# Fitting a nanobody to a GIY-YIG nuclease family protein

How can a binder cover a hydrophobic strand while accommodating the charged side chains around it? Nonpolar groups gain from burial, whereas charges lose water and need polar partners. This site, on a GIY-YIG nuclease family protein from the Terrabacteria group, presents both demands.

Target sequence: MTEEAYTYIVRCADGSYYTGWSTDPERRLAAHNSGRGAAYTRARRPVRLVYVERLPTRSAAMRREQSIKRLSRRGKQRLIRAARDAQRGDDAKGG

Starting nanobody, the first working design: QVQLVESGGGLVQPGRSLRLSCAASGYSPPILLAAWYRQAPGKQRELVASIINTGSTSYADSVKGRFTISRDNGKNTVYLQMNSLKPEDTAVYYCNVNVGPYWGQGTQVTVSS

Predicted structure:
């Protein structure tokens, strides 16, 4: 169904990170790149997705977004790396 | 050098099926989100379907129940199965990964009697 919620991180063109949440991350991220998103990302286009996490509710996704925003830049990088390493492991098993 | 290559398009009669493929070469980040877009002449590019690495999918209302997005685990390949094709599905179809800036040439789908 289409009711799931997600917390995400994008990497901006200047190398900075922007954290958000959405029930439809593809549409939201496309909005960022078209200039209809947040002012921060509009000035730093193009952005690309580097982290996504499914949460059971919109409230959980919003809380997770706030938690990730409080991380330092290195904290965000560690989170992104760990998720990337887990995805690479899953792809190898599924391959 | 990132390259997206779409394939599988063609000219078909209404009611028929096509399967589109997208290969992403030179792209080293994991694909967390993949999508198919389409663009008909004189129209804006529109989102058709998306799939997240956890398997959750989303579809435009105009294609729900007819189109299925999927990906091959462990490969940088994304698919769009298009059933019950209609003339309004006529467009160039493009894939995109991680909502990034890379686009291929697309693959033409034409549905006509």
């Amino acid at each position: 169904m289409t009711e799931e919620a997600y917390t995400y991180i994008v990497r901006c063109a200047d190398g900075s990170y922007y954290t958000g949440w959405s029930t439809d991350p593809e549409r939201r991220l496309a909005a960022h790149n078209s200039g209809r998103g947040a002012a921060y990302t509009r000035a730093r286009r193009p952005v690309r997705l580097v982290y996504v996490e499914r949460l059971p509710t919109r409230s959980a996704a919003m809380r997770r977004e706030q938690s990730i925003k409080r991380l330092s830049r290195r904290g965000k990088q560690r989170l992104i790396r760990a998720a990337r390493d887990a995805q690479r492991g899953d792809d190898a098993k599924g391959g | 050098q990132v390259q997206l290559v779409e394939s599988g398009g063609g000219l078909v009669q209404p009611g028929r099926s096509l399967r589109l493929s997208c290969a992403a070469s030179g792209y080293s980040p994991p694909i967390l989100l993949a999508a198919w877009y389409r663009q008909a002449p004189g129209k804006q590019r529109e989102l058709v379907a998306s799939i997240i690495n956890t398997g959750s999918t989303s579809y435009a209302d105009s294609v729900k129940g007819r189109f299925t997005i999927s990906r091959d685990n462990g490969k940088n390949t994304v698919y769009l199965q298009m059933n019950s094709l209609k003339p309004e599905d006529t467009a160039v179809y493009y894939c995109n990964v991680n909502v990034g800036p890379y686009w291929g040439q697309g693959t033409q789908v034409t549905v006509s009697s």

Numbering is sequential along each chain and follows no antibody scheme. All structures and binding effects here are computed, not measured in a laboratory.

## Round 1: Leu32→Thr and Leu33→Phe

In CDR1, Leu32 lies against target Leu49, Val50 and Tyr51, and Leu33 against target Glu26 and Leu49. What happens with threonine and phenylalanine in their places?

Computed binding drops sharply, leaving no reliable pose. Lost hydrophobic surface or crowding by the ring could be responsible.

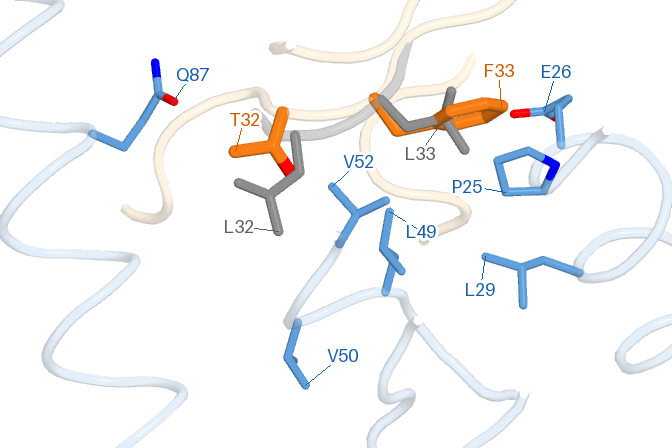
Leu32→Thr and Leu33→Phe overlaid on the earlier pose, with old side chains gray, new ones orange and target residues, including Glu26 and Leu49, blue. These views use one predicted model apiece and draw its polar contacts as dashes; the description keeps to bonds found in a majority of the models.

## Round 2: Leu32→Ile

Can an isomer replace Leu32 against the target's Leu49–Tyr51 strand?

The variant underperforms badly in silico, and its placement is uncertain. Hydrophobicity hardly changes, so shape probably matters in this design.

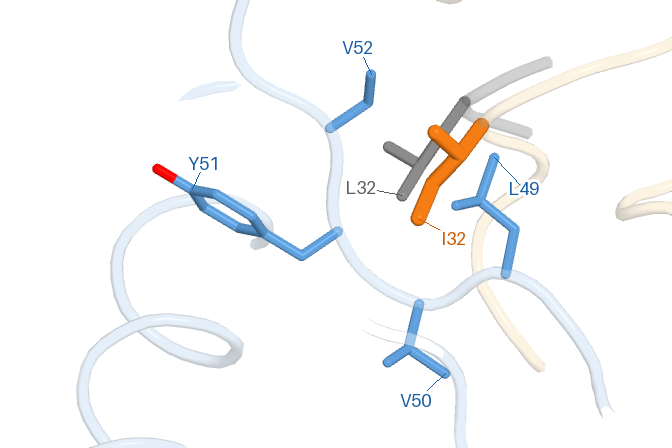
Leu32→Ile beside target Leu49, Val50 and Tyr51.

## Round 3: Asn53→Leu and Asn96→Glu

Asn53 in CDR2 hydrogen-bonds to target Gln87, while Asn96 in CDR3 grazes target Glu26. What do leucine and glutamate do here?

The modelled interaction gets far weaker, with no dependable structure. Leucine's side chain cannot hydrogen-bond, and glutamate may repel target Glu26.

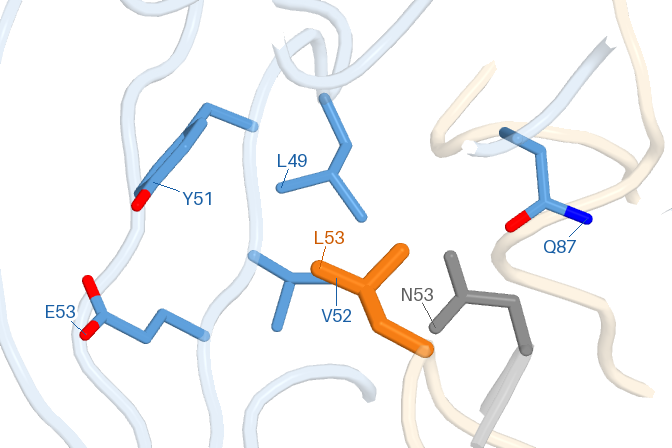
Asn53→Leu overlaid on the earlier pose near target Val52 and Gln87.

## Round 4: Leu32→Met and Ile52→Leu

Leu32 covers the target strand, and CDR2's Ile52 touches target Tyr6, Pro25 and Val52. How do other nonpolar residues compare?

The pair is predicted to bind much more weakly, without settling into a clear pose. Either altered shape might spoil the fit.

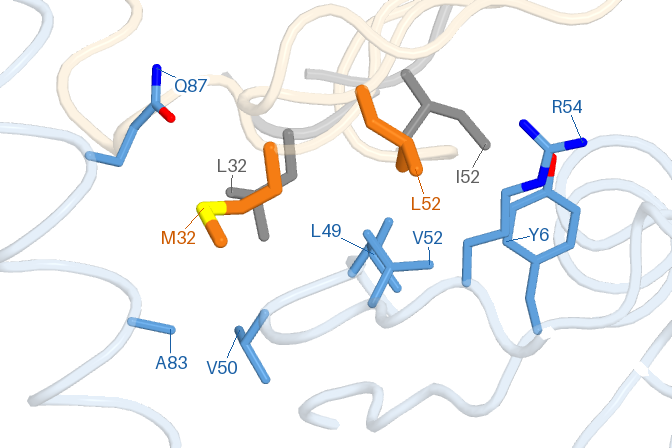
Leu32→Met and Ile52→Leu among target Tyr6, Leu49 and Val52.

## Round 5: Ser50→Thr

Ser50 in CDR2 rests against target Glu26. What does an extra methyl group do?

Computed binding goes down. No trustworthy pose emerges, so crowding beside the glutamate is only a possibility.

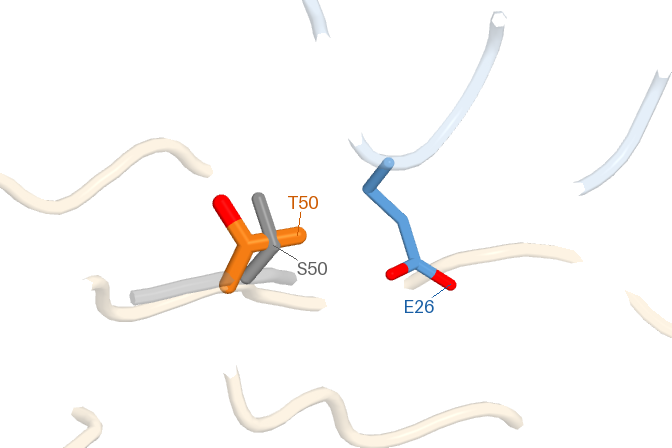
Ser50→Thr next to target Glu26.

## Round 6: Leu33→Asp and Ser50→Gln

Binder Leu33 and Ser50 both contact target Glu26. How do an acid and an amide fare there?

They underperform heavily in silico, with the complex unresolved. Aspartate may bring like charges together, and glutamine may need too much room.

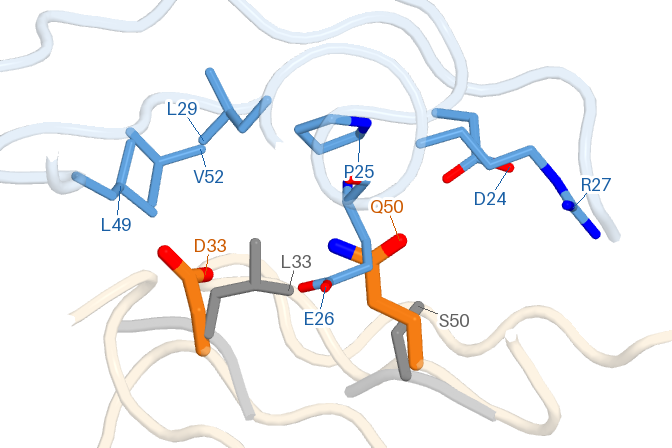
Leu33→Asp and Ser50→Gln overlaid on the earlier pose around target Glu26 and Leu49.

## Round 7: Leu32→Pro and Gly55→Gln

Leu32 sits on the target strand, whereas CDR2's Gly55 has no consistent partner. What follows from proline and glutamine?

Much weaker binding is predicted, with no firm placement. Both substitutions restrict the backbone and could distort their loops.

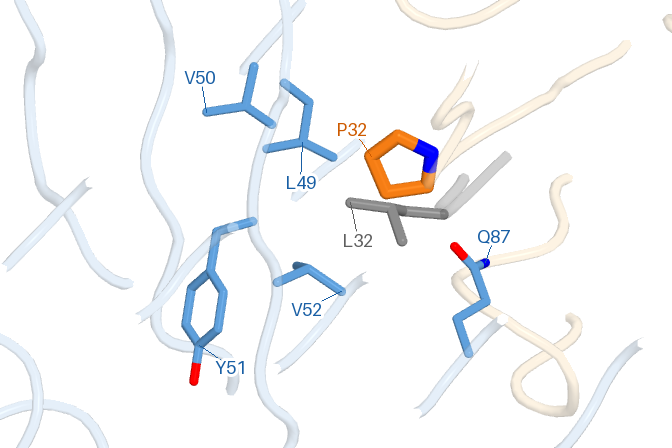
Leu32→Pro facing target Leu49, Val50 and Tyr51.

## Round 8: Val99→Lys

Val99 in CDR3 touches target Leu29 and makes a backbone hydrogen bond to target Asn33. What if it becomes lysine?

Computed binding falls steeply, and the pose is uncertain. A long, charged side chain plausibly fits poorly beside the target's leucine.

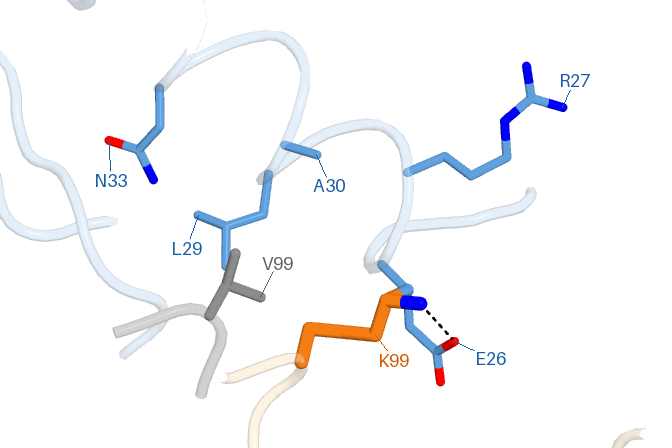
Val99→Lys near target Leu29 and Asn33.

## Round 9: Leu33→Ile and Asn98→Asp

Leu33 contacts target Glu26 and Leu49. CDR3's Asn98 leans on that same leucine, and their backbones share a hydrogen bond. How do isoleucine and aspartate compare?

This variant is predicted to bind far more tightly and becomes the working design. Ile33 keeps both contacts and adds target Pro25, while Asp98 retains the backbone bond but loses the packing. Isoleucine may fit more snugly, though either substitution could account for the gain.

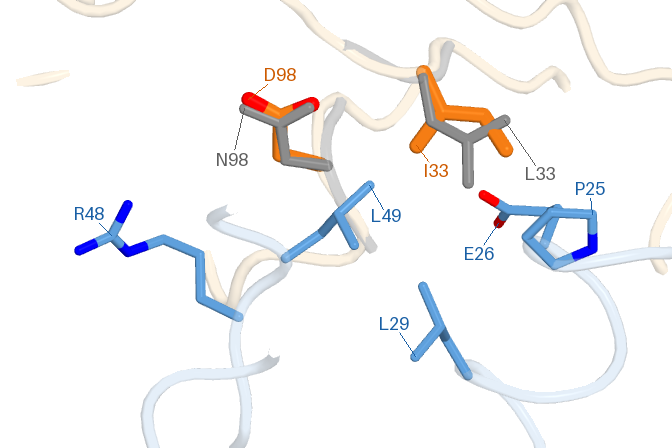
Leu33→Ile and Asn98→Asp with target Pro25, Glu26, Arg48 and Leu49.

## Round 10: Ile52→Val and Gly100→Ser

Ile52 now touches target Tyr6 and Pro25, and CDR3's Gly100 brushes target Arg48. What comes of shrinking one and enlarging the other?

The modelled interaction gets stronger, and both substitutions carry forward. Binder Val52 keeps only target Tyr6, and Ser100 has no stable contact, so the contacts do not explain the gain.

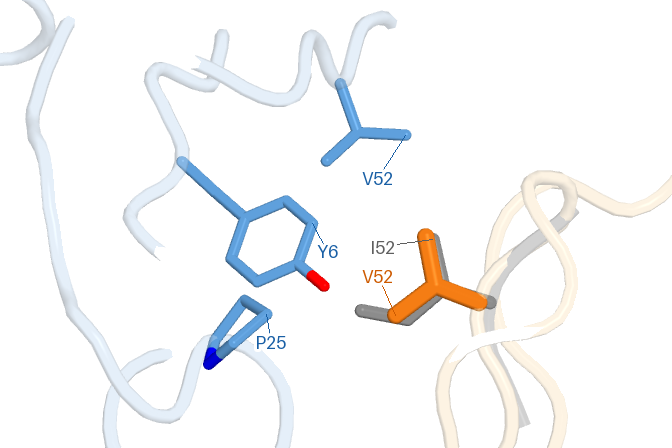
Ile52→Val beside target Tyr6, Pro25 and Val52.

## Round 11: Pro30→Gly and Leu32→Pro

CDR1's Pro30 meets target Arg84, Gln87 and Arg88, while Leu32 now spans target Leu49 through Val52. Can the proline move, leaving glycine behind?

Computed binding plunges, with no credible pose. The loop may lose the shape that presents it to both helix and strand.

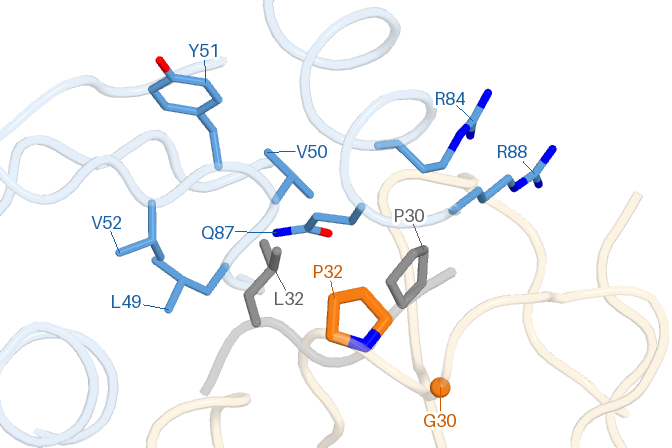
Pro30→Gly and Leu32→Pro near target Leu49–Val52, Arg84, Gln87 and Arg88.

## Round 12: Val99→Gly

Val99 still contacts target Leu29 and bonds through its backbone to target Asn33. What does removing its side chain do?

The variant outperforms the working design in silico and replaces it. Gly99 only skims target Leu29, Asn33, Val47 and Arg48, but binder Val52 gains contact with target Val52, and binder Pro101 with target Arg48. Added flexibility may let the nanobody settle differently.

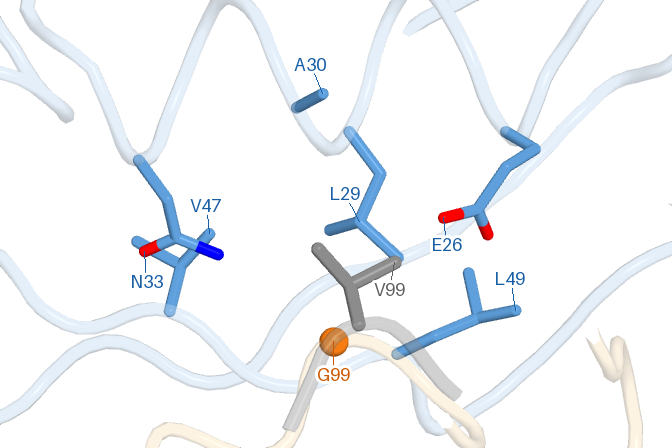
Val99→Gly among target Leu29, Asn33 and Val47.

## Round 13: Ile33→Tyr

Ile33 nestles among target Pro25, Glu26 and Leu49. How does an aromatic ring fare?

The modelled interaction weakens greatly, and the pose shifts. Tyr33 meets target Tyr6 and Pro25, while CDR1 loses contacts with target Tyr51 and Arg88. New hydrogen bonds from binder serines to target Glu4 and Tyr6 apparently cannot compensate. The ring is probably too bulky.

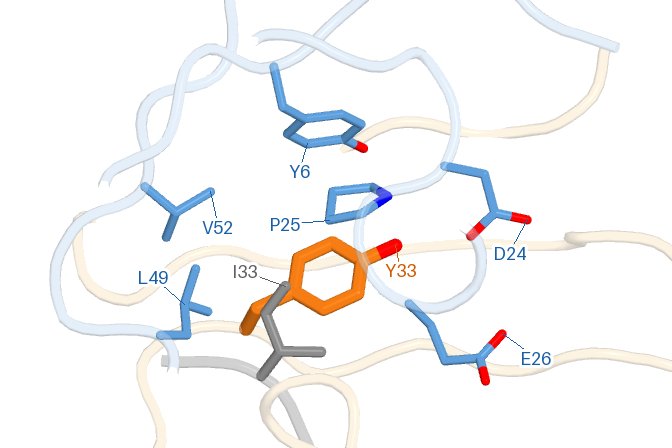
Ile33→Tyr with target Tyr6, Pro25, Glu26 and Leu49.

## Round 14: Ser100→Val

Ser100 now lightly touches target Arg48. Does a nonpolar side chain make a difference?

Computed binding is essentially unchanged, so serine stays. Val100 packs against target Arg48 as binder Pro101 loses that contact, suggesting an even trade.

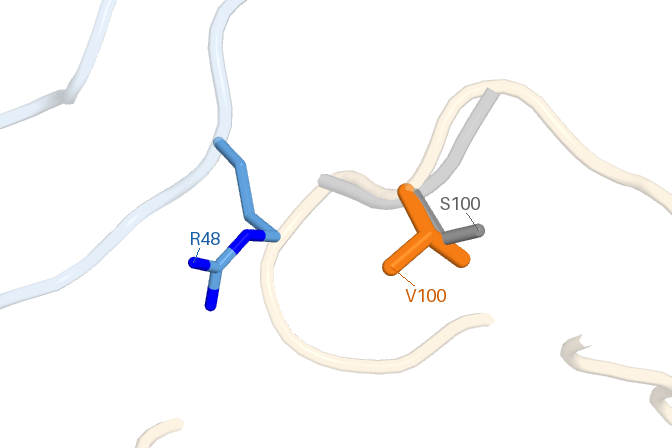
Ser100→Val beside target Arg48.

## Round 15: Leu32→Ile and Ser100→Ala

Leu32 covers target Leu49 through Val52, and Ser100 grazes target Arg48. What do isoleucine and alanine do together?

Predicted binding holds about level, and neither is kept. Ile32 loses target Tyr51, Ala100 takes over target Arg48 from Pro101, and Gly99's backbone bonds to target Asn33. Since Leu32→Ile was costly in round 2, its effect seems to depend on the surrounding sequence.

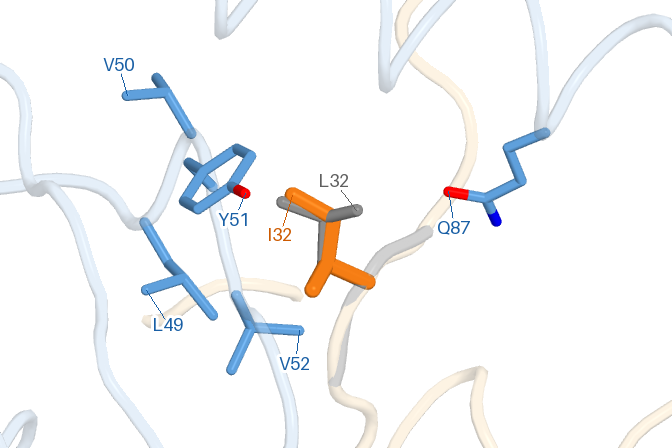
Leu32→Ile along target Leu49–Val52.

## Round 16: Asn53→Tyr

Asn53 both touches and hydrogen-bonds to target Gln87. What changes with tyrosine?

The variant performs about equally in silico, and asparagine remains. Tyr53 lies against target Gln87 and Val52 without the hydrogen bond, and binder Val52 loses target Val52. The ring's packing may offset those losses.

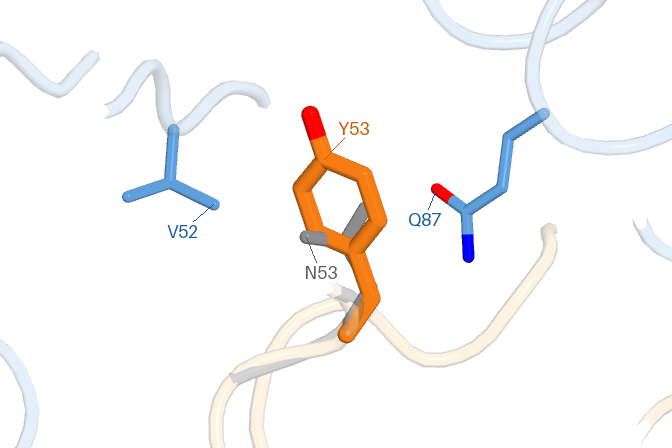
Asn53→Tyr near target Val52 and Gln87.

## Round 17: Pro30→Asp and Asp98→Tyr

Pro30 rests on target Arg84, Gln87 and Arg88, and Asp98 pairs backbones with target Leu49. What results from an acid near those arginines and a ring by the strand?

Far weaker binding is predicted, and no clear pose forms. Lost proline rigidity or added tyrosine bulk may outweigh any charge attraction.

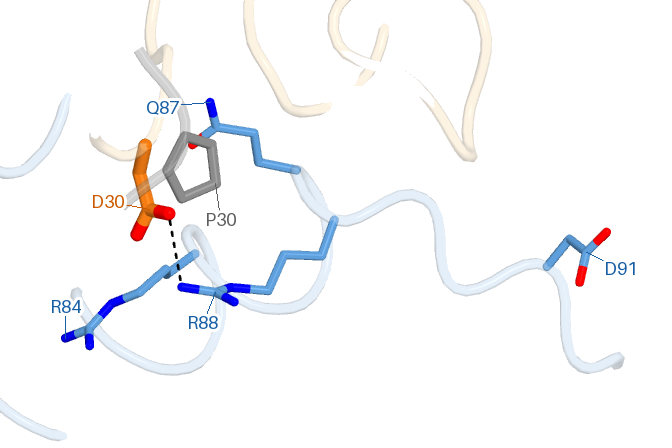
Pro30→Asp facing target Arg84, Gln87, Arg88 and Asp91.

## Round 18: Leu32→Ser and Gly99→Asp

Leu32 covers the target strand, while Gly99 skims target Leu29, Asn33, Val47 and Arg48. How do polar replacements behave?

Computed binding goes far down, and the nanobody docks differently. Ser32 hydrogen-bonds to target Arg64 and Ser67, and Asp99 to target Ser72. The move suggests that one or both suit the original patch poorly.

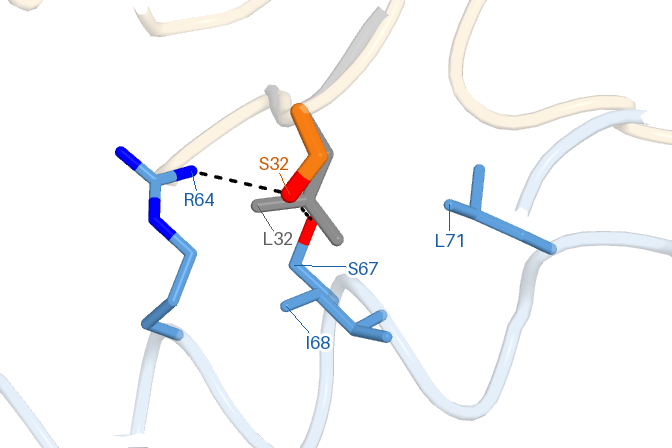
Leu32→Ser near target Arg64 and Ser67, with the earlier binder overlaid on the variant's pose.

## What this target wants from a binder

The best design overall comes from round 12. It carries Leu33→Ile, Ile52→Val, Asn98→Asp, Val99→Gly and Gly100→Ser, and is predicted to bind far more tightly than the starting nanobody.

Final sequence: QVQLVESGGGLVQPGRSLRLSCAASGYSPPILIAAWYRQAPGKQRELVASIVNTGSTSYADSVKGRFTISRDNGKNTVYLQMNSLKPEDTAVYYCNVDGSPYWGQGTQVTVSS

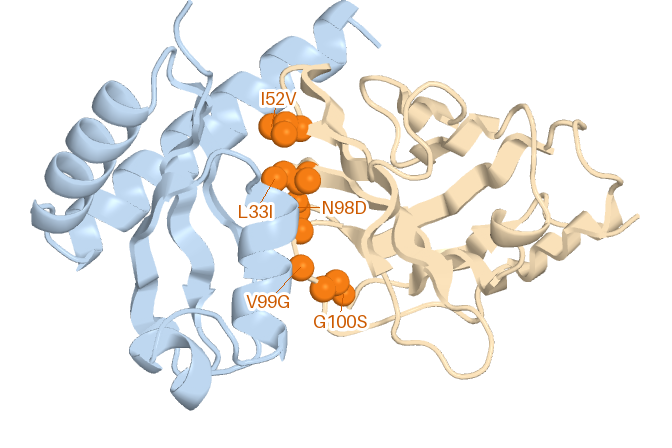
The final complex, with the target pale blue, the binder pale orange and side chains that differ from the start as orange spheres.

The predictions favor a nonpolar CDR1: Pro30 against the target's Arg84–Arg88 helix, Leu32 across its Leu49–Val52 strand, and Ile33 beside its Pro25. Binder Tyr37 and Ser56 supply hydrogen bonds to target Glu26 and Tyr6, although neither was varied.

In CDR2, they favor a small serine at 50 and accept either asparagine or tyrosine at 53. Val52 is favored together with Ser100. In CDR3, they favor Asp98, introduced with Ile33 and backbone-paired to target Leu49, followed by glycine at 99. Position 100 tolerates several small side chains.

The predictions argue against tyrosine at binder position 33, lysine at 99 and threonine at 50. Paired substitutions also caution, less directly, against replacing Pro30, putting polar residues or proline at 32, and placing acids near target Glu26.